Engineer: What surface does this minibinder cover on its target, a signal transduction histidine kinase from Methanobrevibacter? The target sequence may represent just one domain.

Target: MTDSLGSDEKRAILKKFNHDLNNNLQFILAYTKLQNRFGVDKDEIINTSCVFIASIAAIQNKKFEARHEKNLIPTEGFLKDYIGILNEYYSSIDFSINAKEEFYIKQKQLFHIIALINELINLSINSTFKEDSNRKISFSLEKNQEECTLKYSDYGFGIRDIISKSNMRSVLFEQLVKQIEGKLNYSNDNAEITINFPYLQ

Starting binder, 80 residues: SAEEIIKEFKEDKAKVEKDDSSDEFDKAVHDLGMKLFIQMFKLVEKPLKIARSDGGSPENKEKAFEELIKALKKDRKALQ

Predicted structure:
Amino acid sequence: MTDSLGSDEKRAILKKFNHDLNNNLQFILAYTKLQNRFGVDKDEIINTSCVFIASIAAIQNKKFEARHEKNLIPTEGFLKDYIGILNEYYSSIDFSINAKEEFYIKQKQLFHIIALINELINLSINSTFKEDSNRKISFSLEKNQEECTLKYSDYGFGIRDIISKSNMRSVLFEQLVKQIEGKLNYSNDNAEITINFPYLQ
Amino acid sequence: SAEEIIKEFKEDKAKVEKDDSSDEFDKAVHDLGMKLFIQMFKLVEKPLKIARSDGGSPENKEKAFEELIKALKKDRKALQ
Repeated sequence: MTDSLGSDEKRAILKKFNHDLNNNLQFILAYTKLQNRFGVDKDEIINTSCVFIASIAAIQNKKFEARHEKNLIPTEGFLKDYIGILNEYYSSIDFSINAKEEFYIKQKQLFHIIALINELINLSINSTFKEDSNRKISFSLEKNQEECTLKYSDYGFGIRDIISKSNMRSVLFEQLVKQIEGKLNYSNDNAEITINFPYLQ
Repeated sequence: SAEEIIKEFKEDKAKVEKDDSSDEFDKAVHDLGMKLFIQMFKLVEKPLKIARSDGGSPENKEKAFEELIKALKKDRKALQ
């Protein structure tokens, strides 16, 4: 006997592990079906699935590293890994994060944040980037008490005007905002979007 | 294939369950998860290459999407 784990404890840990993996796959499948329902091109959907699977792997690494904070993900640490993933799949875009403080967030909320960022990136690519300009995207994730704030800027055309056009893409984005119980706000120059949503305890 | 990934996952899971050390068990469970996601990543990358082949024909895109959905559904059922 090298430790004190019983067979019942091992079975419970493996059952939790399988449950978490199943939930991760369910999220990807649900988002994939949602994109398809809204008419997103299938190669874009598949590309997004690659980004999500890579992101889940990064999340699993962060959960293991932060075992004192079980089931919580360090946001700044994850976002640094996430930028690396984005660079692999969107090589023509200069991504940056503006993080001030690290906090810990539940994996479920982080999946919704990743989906929101994905839709905003695709809105920028399809609609807001100027033809011959440098493509830049910056985002940040902050927490103040019981509220999270996601900020996104593409430095392009006004993203507010694109979202307000009520096309299929904008409707998909708004549905994702509703799923996280988010509230949309725009900067005065309409180049930055802010999504405020409840911090999930 | 998705079936091959599922079979390998079940075999690896059985090996992890027999690990007696609690620290080694936690690491083995983590490594099992990482192995599954790496294999799934390779499986999803294949549809992406198909979707982009021959100039990205609608036929290849639809085939690639169906393979992605099939793979995701099978992996979920295997974990239940």

Analyst: It covers a long, mostly helical face, where hydrophobic target residues such as Leu14, Phe17, Leu21, Leu25, Leu29 and Ile53 lie among polar and charged ones. The binder's second and third helices cover most of it, with help from the first helix and the loop after it. All structures and binding effects here are computed rather than measured. Each mutant is built on, and compared with, the best design so far, which we call the current lead.

Engineer: What does p.Glu45Asp do in the second helix?

Analyst: Predicted binding is essentially unchanged. Both acidic side chains only graze target Cys50 and Tyr89, so shortening this one seems to cost little. The starting design remains the current lead.

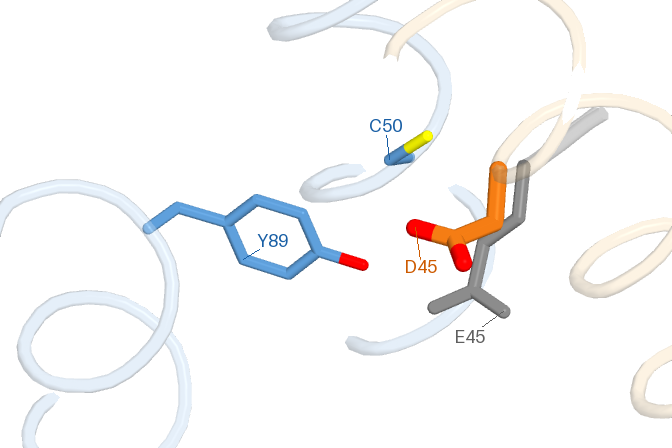
Binder p.Glu45Asp near target Cys50 and Tyr89, with the old side chain gray, the new one orange and target residues blue. Only one of the repeated predictions is pictured each time, with dashes for its possible hydrogen bonds; the text counts only contacts that most of the models share.

Engineer: And p.Lys13Glu/p.Ser22Val?

Analyst: Predicted binding is weaker. In the current lead, Lys13 of the first helix rests against target Leu14, and loop residue Ser22 against target Leu5. The mutant cannot be placed reliably on the target, so its contacts are unknown and neither replacement can be singled out.

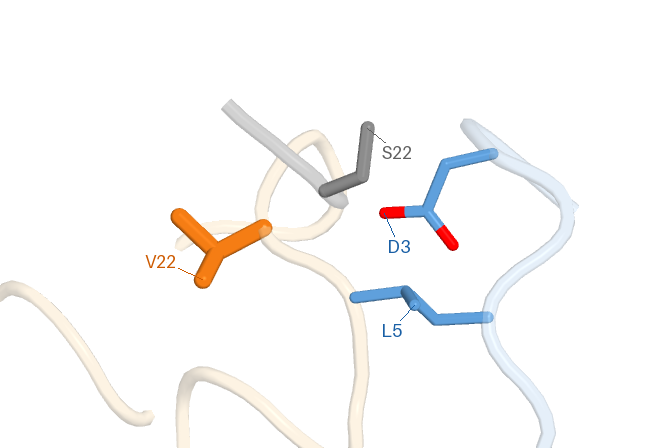
Binder p.Ser22Val, laid onto the earlier design's pose, with target Asp3 and Leu5.

Engineer: How does p.Arg76Ile fare in the third helix?

Analyst: It is expected to enhance affinity greatly. The arginine hydrogen-bonds to target Asn22 and Gln26 and lies against Leu25. Isoleucine has a backbone hydrogen bond to target Asn22, keeps touching Leu25 and Gln26, and adds Leu29. A compact hydrophobic side chain probably suits those leucines better than a long charged one, which is costly to take out of water. This mutant becomes the current lead.

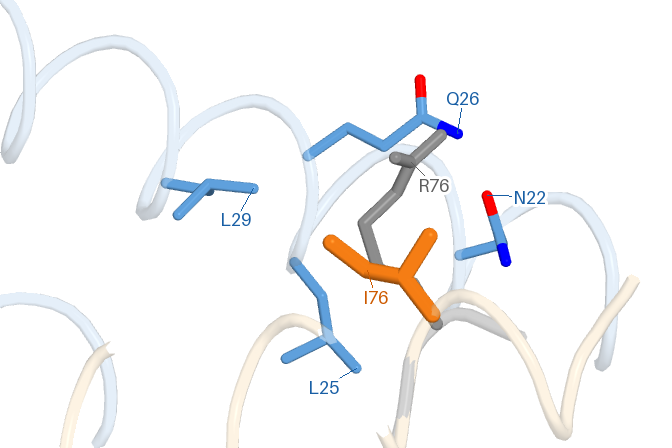
Binder p.Arg76Ile with target Asn22, Leu25, Gln26 and Leu29.

Engineer: What about reversing a charge with p.Asp26Lys?

Analyst: Predicted binding stays about level, so the replacement is not kept. The aspartate, in the second helix, only brushes target Phe64 and Arg67, and the lysine only brushes Phe64. The position appears too peripheral for its charge to matter much.

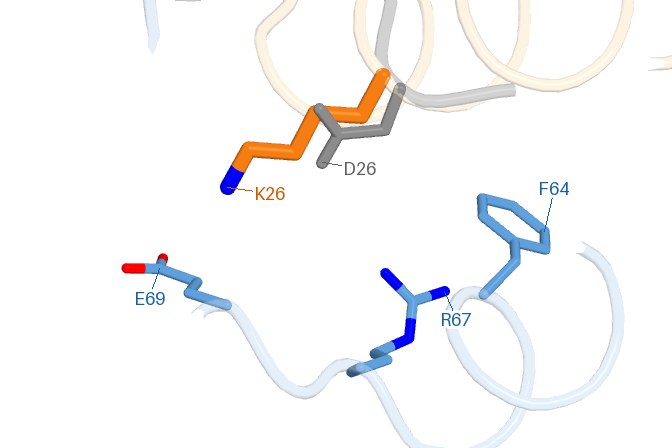
Binder p.Asp26Lys with target Phe64, Arg67 and Glu69.

Engineer: And next door, p.Phe25Gln?

Analyst: Predicted binding is sharply reduced. The binder's ring nestles among target Leu5, Lys10, Ile13 and Leu14, whereas glutamine hardly reaches Lys10. A polar amide is apparently a poor substitute for a broad nonpolar surface in this patch. The binder keeps Phe25.

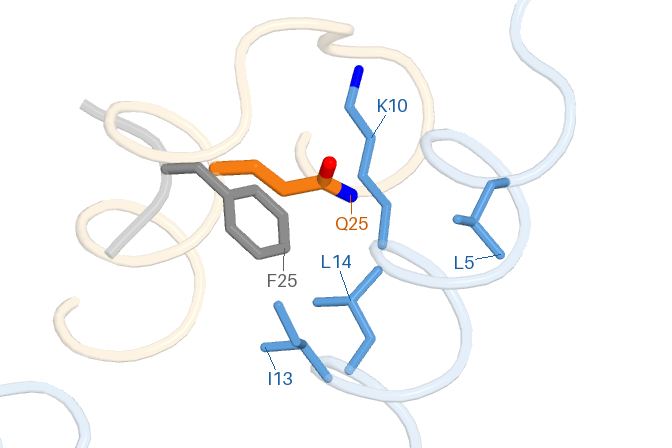
Binder p.Phe25Gln with target Leu5, Lys10, Ile13 and Leu14.

Engineer: What happens with p.Phe37Ala/p.Arg52Asp, both in the second helix?

Analyst: The pair is expected to reduce affinity greatly. Binder Phe37 spans target Leu21, Ile53, Ile56 and Ala57, of which alanine reaches only Ala57. Binder Arg52 hydrogen-bonds to target Asn47, while aspartate finds no lasting partner. Lost hydrophobic packing is a plausible cause, but the two effects cannot be separated.

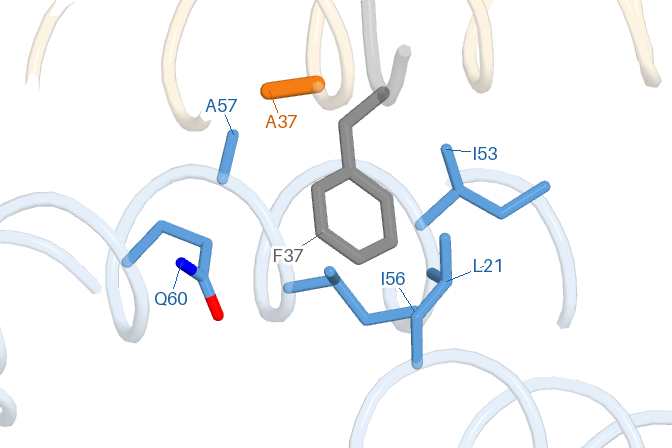
Binder p.Phe37Ala with target Leu21, Ile53, Ile56, Ala57 and Gln60.

Engineer: How about p.Asp19Gly/p.Leu48Tyr?

Analyst: This mutant has weaker predicted binding. Binder loop position 19 keeps its backbone hydrogen bond to target Lys10. In the second helix, the tyrosine still meets target Ile46 but trades Asn47 for Cys50. A floppier loop or an awkwardly bulky ring could be responsible, and the contacts do not settle which.

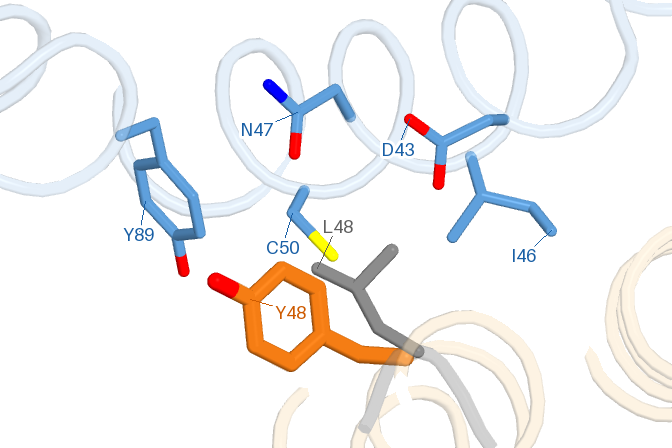
Binder p.Leu48Tyr with target Asp43, Ile46, Asn47, Cys50 and Tyr89.

Engineer: In the third helix, what does p.Glu62Gln/p.Leu72Phe give?

Analyst: There is no appreciable change in predicted binding. Glutamine gives up the glutamate's salt bridge to target Lys42. Phenylalanine retains the leucine's contact with target Ile28 and reaches Ser49 and Ile53 in place of Leu29. A loss and a gain may cancel, or both may be minor. Neither replacement is carried forward.

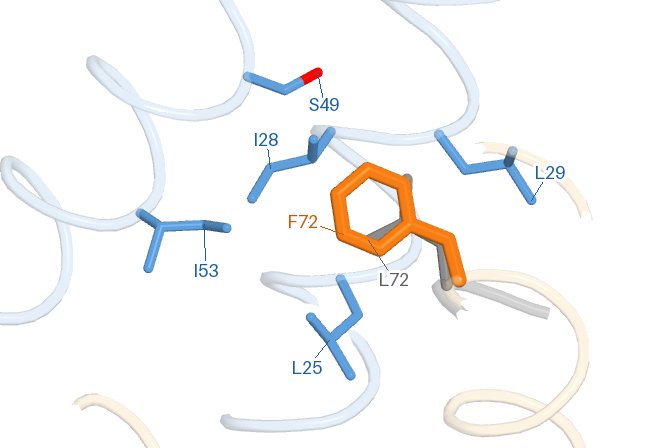
Binder p.Leu72Phe with target Leu25, Ile28, Leu29, Ser49 and Ile53.

Engineer: What about p.Ile76Tyr?

Analyst: Predicted binding is much weaker. Tyrosine touches target Asn22 and Gln26, but loses the isoleucine's packing against Leu25 and Leu29, along with the backbone hydrogen bond to Asn22. Nearby, binder Leu79 also loses contact with target Asn22. The large, flat ring seems unable to settle where the branched aliphatic side chain does.

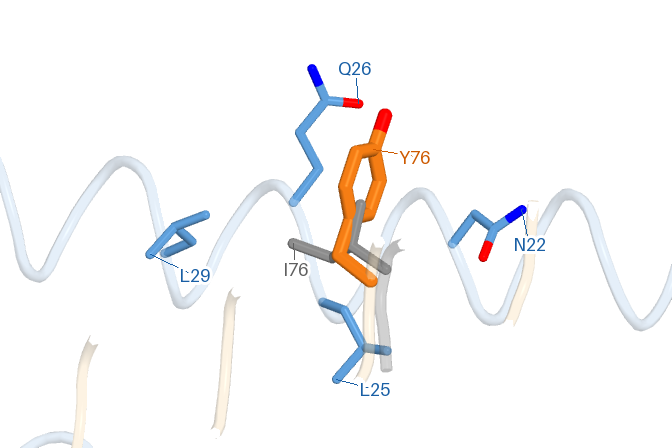
Binder p.Ile76Tyr with target Asn22, Leu25, Gln26 and Leu29.

Engineer: And p.Lys61Gly/p.Ile76Gln?

Analyst: A large drop in affinity is predicted, and no dependable bound arrangement emerges. In the current lead, Lys61 of the third helix forms a salt bridge with target Asp41 and touches Asp43. Glycine removes that charge and tends to loosen helices, while glutamine puts a polar group where binder Ile76 meets target leucines. Either could hurt, though that is inference from the old contacts alone.

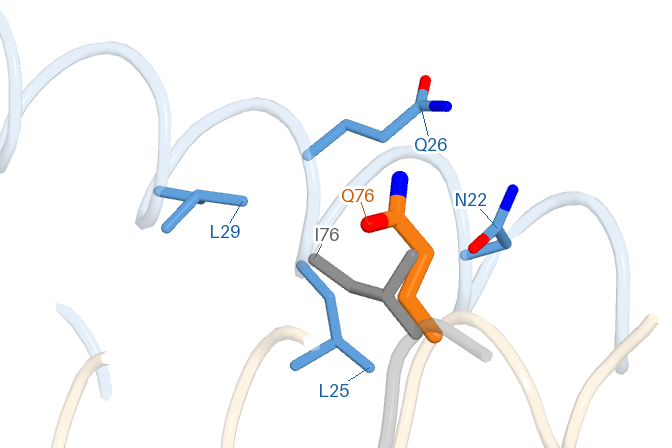
Binder p.Ile76Gln with target Asn22, Leu25, Gln26 and Leu29.

Engineer: Back in the loop, what does p.Ser22Met do?

Analyst: It greatly reduces predicted binding. The serine hydrogen-bonds to the backbone of target Asp3 and tucks against Ser4 and Leu5. With methionine, the binder is modelled in a different position: the new side chain skims target Arg67, and binder Phe9 leaves target Phe17 and Leu21. This spot may need a small polar residue, which would also fit the earlier mutant containing valine.

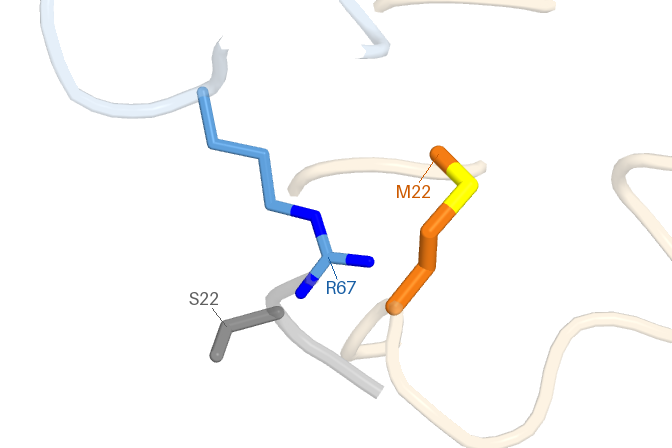
Binder p.Ser22Met near target Arg67, with the old binder laid onto the new pose.

Engineer: How does p.Phe37Ile/p.Phe41Leu compare?

Analyst: Predicted binding is much stronger. At binder position 37, isoleucine holds on to target Ile56 and Ala57, exchanging Leu21 and Ile53 for Gln60. One turn along, binder Phe41 meets only target Cys50 in the current lead, whereas leucine also reaches Ile53 and Ala54. Hydrogen bonds appear from binder His30 to target Gln60 and from binder Glu45 to target Tyr89. Smaller hydrophobic side chains may let the helix seat better, though the credit belongs to the pair. Both join Ile76 in the current lead.

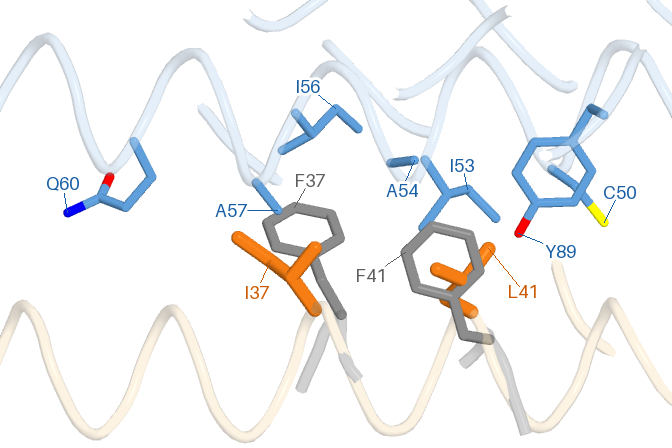
Binder p.Phe37Ile/p.Phe41Leu with target Cys50, Ile53, Ala54, Ile56, Ala57, Gln60 and Tyr89.

Engineer: What comes of p.His30Arg/p.Leu79Met?

Analyst: Expected affinity falls steeply. Binder His30, in the second helix, hydrogen-bonds to target Gln60 and lies against Asn61 and Phe64, while arginine retains only Phe64. At the end of the third helix, methionine keeps the leucine's contacts with target Leu21 and Asn22 and adds Asn18. That points toward the loss of histidine as the cause, without isolating it.

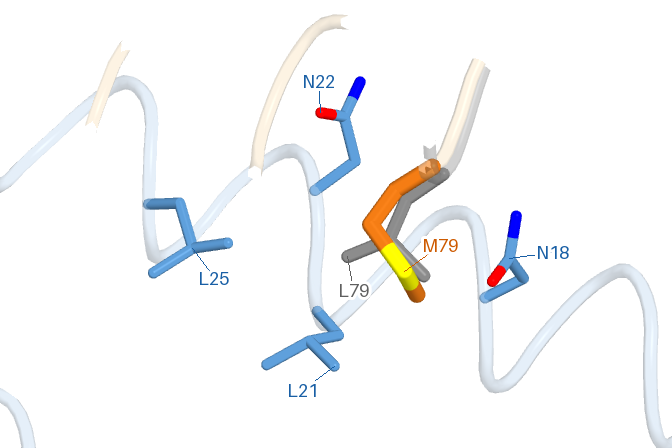
Binder p.Leu79Met with target Asn18, Leu21, Asn22 and Leu25.

Engineer: And p.Leu68Ser, in the third helix?

Analyst: Predicted binding is reduced. Leucine bridges target Ile46 and Ser49, but serine reaches only Ile46. The short polar side chain probably leaves this stretch less well filled.

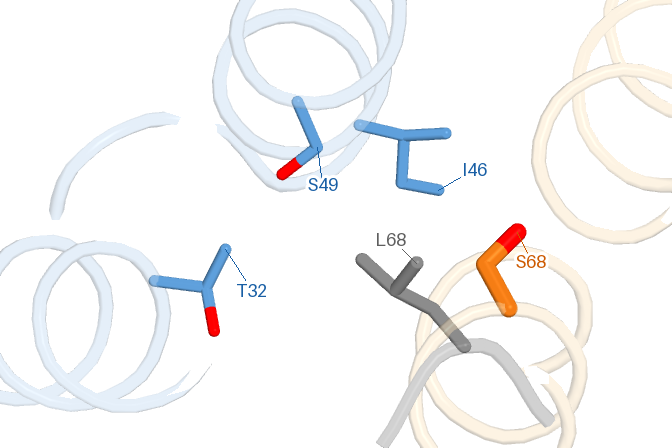
Binder p.Leu68Ser with target Thr32, Ile46 and Ser49.

Engineer: What does p.Leu41Ala do?

Analyst: It is expected to reduce affinity. The leucine's contacts with target Cys50, Ile53 and Ala54 dwindle to a faint touch on Ile53. Alanine suits a helix but seems too short to cover this patch, so the binder keeps Leu41.

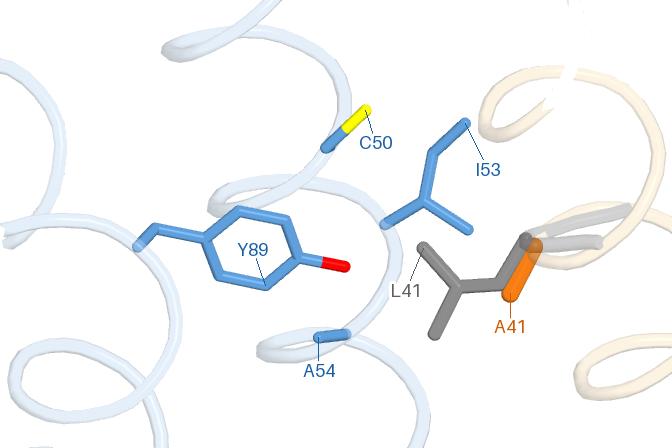
Binder p.Leu41Ala with target Cys50, Ile53, Ala54 and Tyr89.

Engineer: How about p.Asp23Lys/p.Asp75Phe?

Analyst: Predicted binding is improved, although direct contacts do not explain it. Binder loop position 23 has no persistent target partner before or after, and position 75 in the third helix only grazes target Leu25 either way. Elsewhere, binder Glu17 gains a salt bridge to target Arg11, and binder Leu79 meets target Asn18, so the effect may be indirect. The current lead takes both replacements.

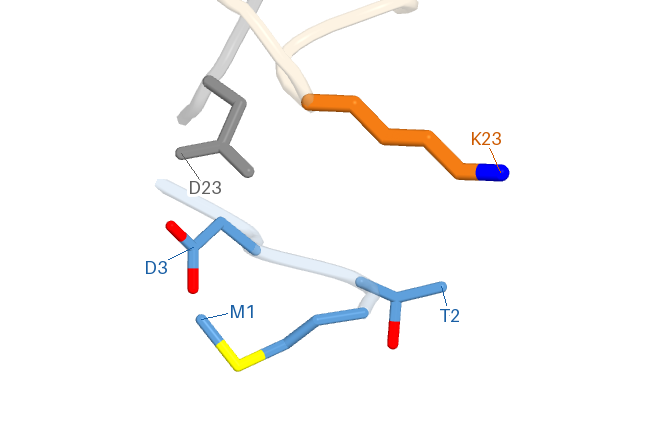
Binder p.Asp23Lys with target Met1, Thr2 and Asp3.

Engineer: And p.Met34Val, in the second helix?

Analyst: Predicted binding is about the same. Methionine lies across target Ala57, Gln60 and Asn61, while valine just brushes the latter two and binder Ile37 picks up target Ile53. The methionine's packing appears dispensable or compensated. The current lead stands.

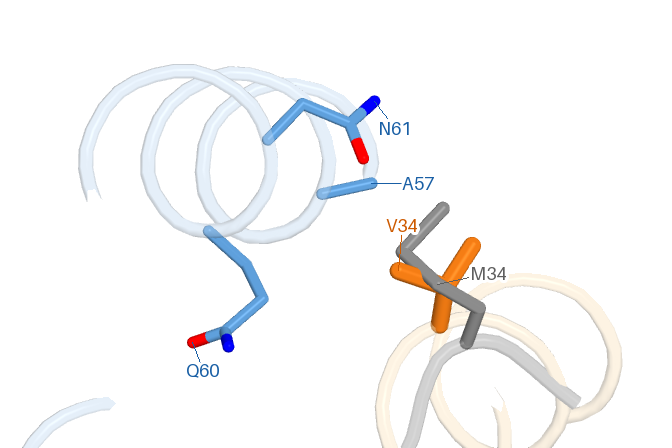
Binder p.Met34Val with target Ala57, Gln60 and Asn61.

Engineer: Which design ranks highest overall?

Analyst: The one carrying p.Asp23Lys/p.Phe37Ile/p.Phe41Leu/p.Asp75Phe/p.Arg76Ile. Its predicted binding is much stronger than the starting design's, and its interface is modelled with confidence.

Its sequence is: SAEEIIKEFKEDKAKVEKDDSSKEFDKAVHDLGMKLIIQMLKLVEKPLKIARSDGGSPENKEKAFEELIKALKKFIKALQ

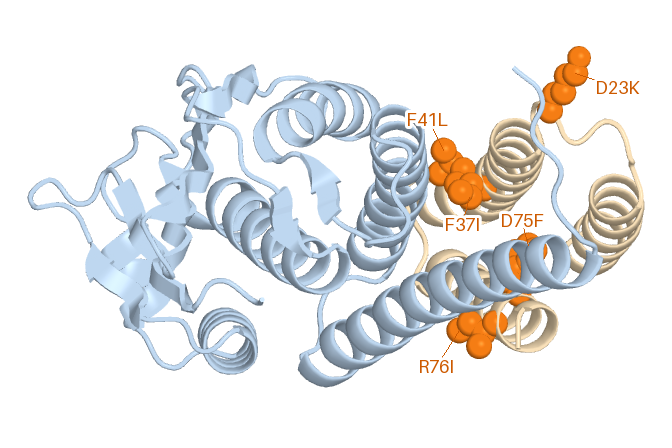
The whole final complex, with the target pale blue, the binder pale orange and side chains that differ from the start as orange spheres.

Engineer: So what does this target want from a binder?

Analyst: The predictions favor hydrophobic side chains sized to each patch. Binder position 25 does well with phenylalanine against target Leu5, Ile13 and Leu14. Binder positions 37 and 41 favor isoleucine and leucine together, along the target helix from Cys50 to Ala57. Binder position 68 prefers leucine to serine beside target Ile46, and binder position 76 prefers isoleucine to arginine or tyrosine against target Leu25 and Leu29.

Among polar residues, they favor keeping the binder's small Ser22 and, less certainly, its His30 beside target Gln60 and Asn61. Binder Lys23 and Phe75 help as a pair for unclear reasons, while binder positions 26, 34 and 45 tolerate the replacements tried. The predictions argue against trimming the main hydrophobic contacts to alanine, making them polar, or adding bulk at binder position 22.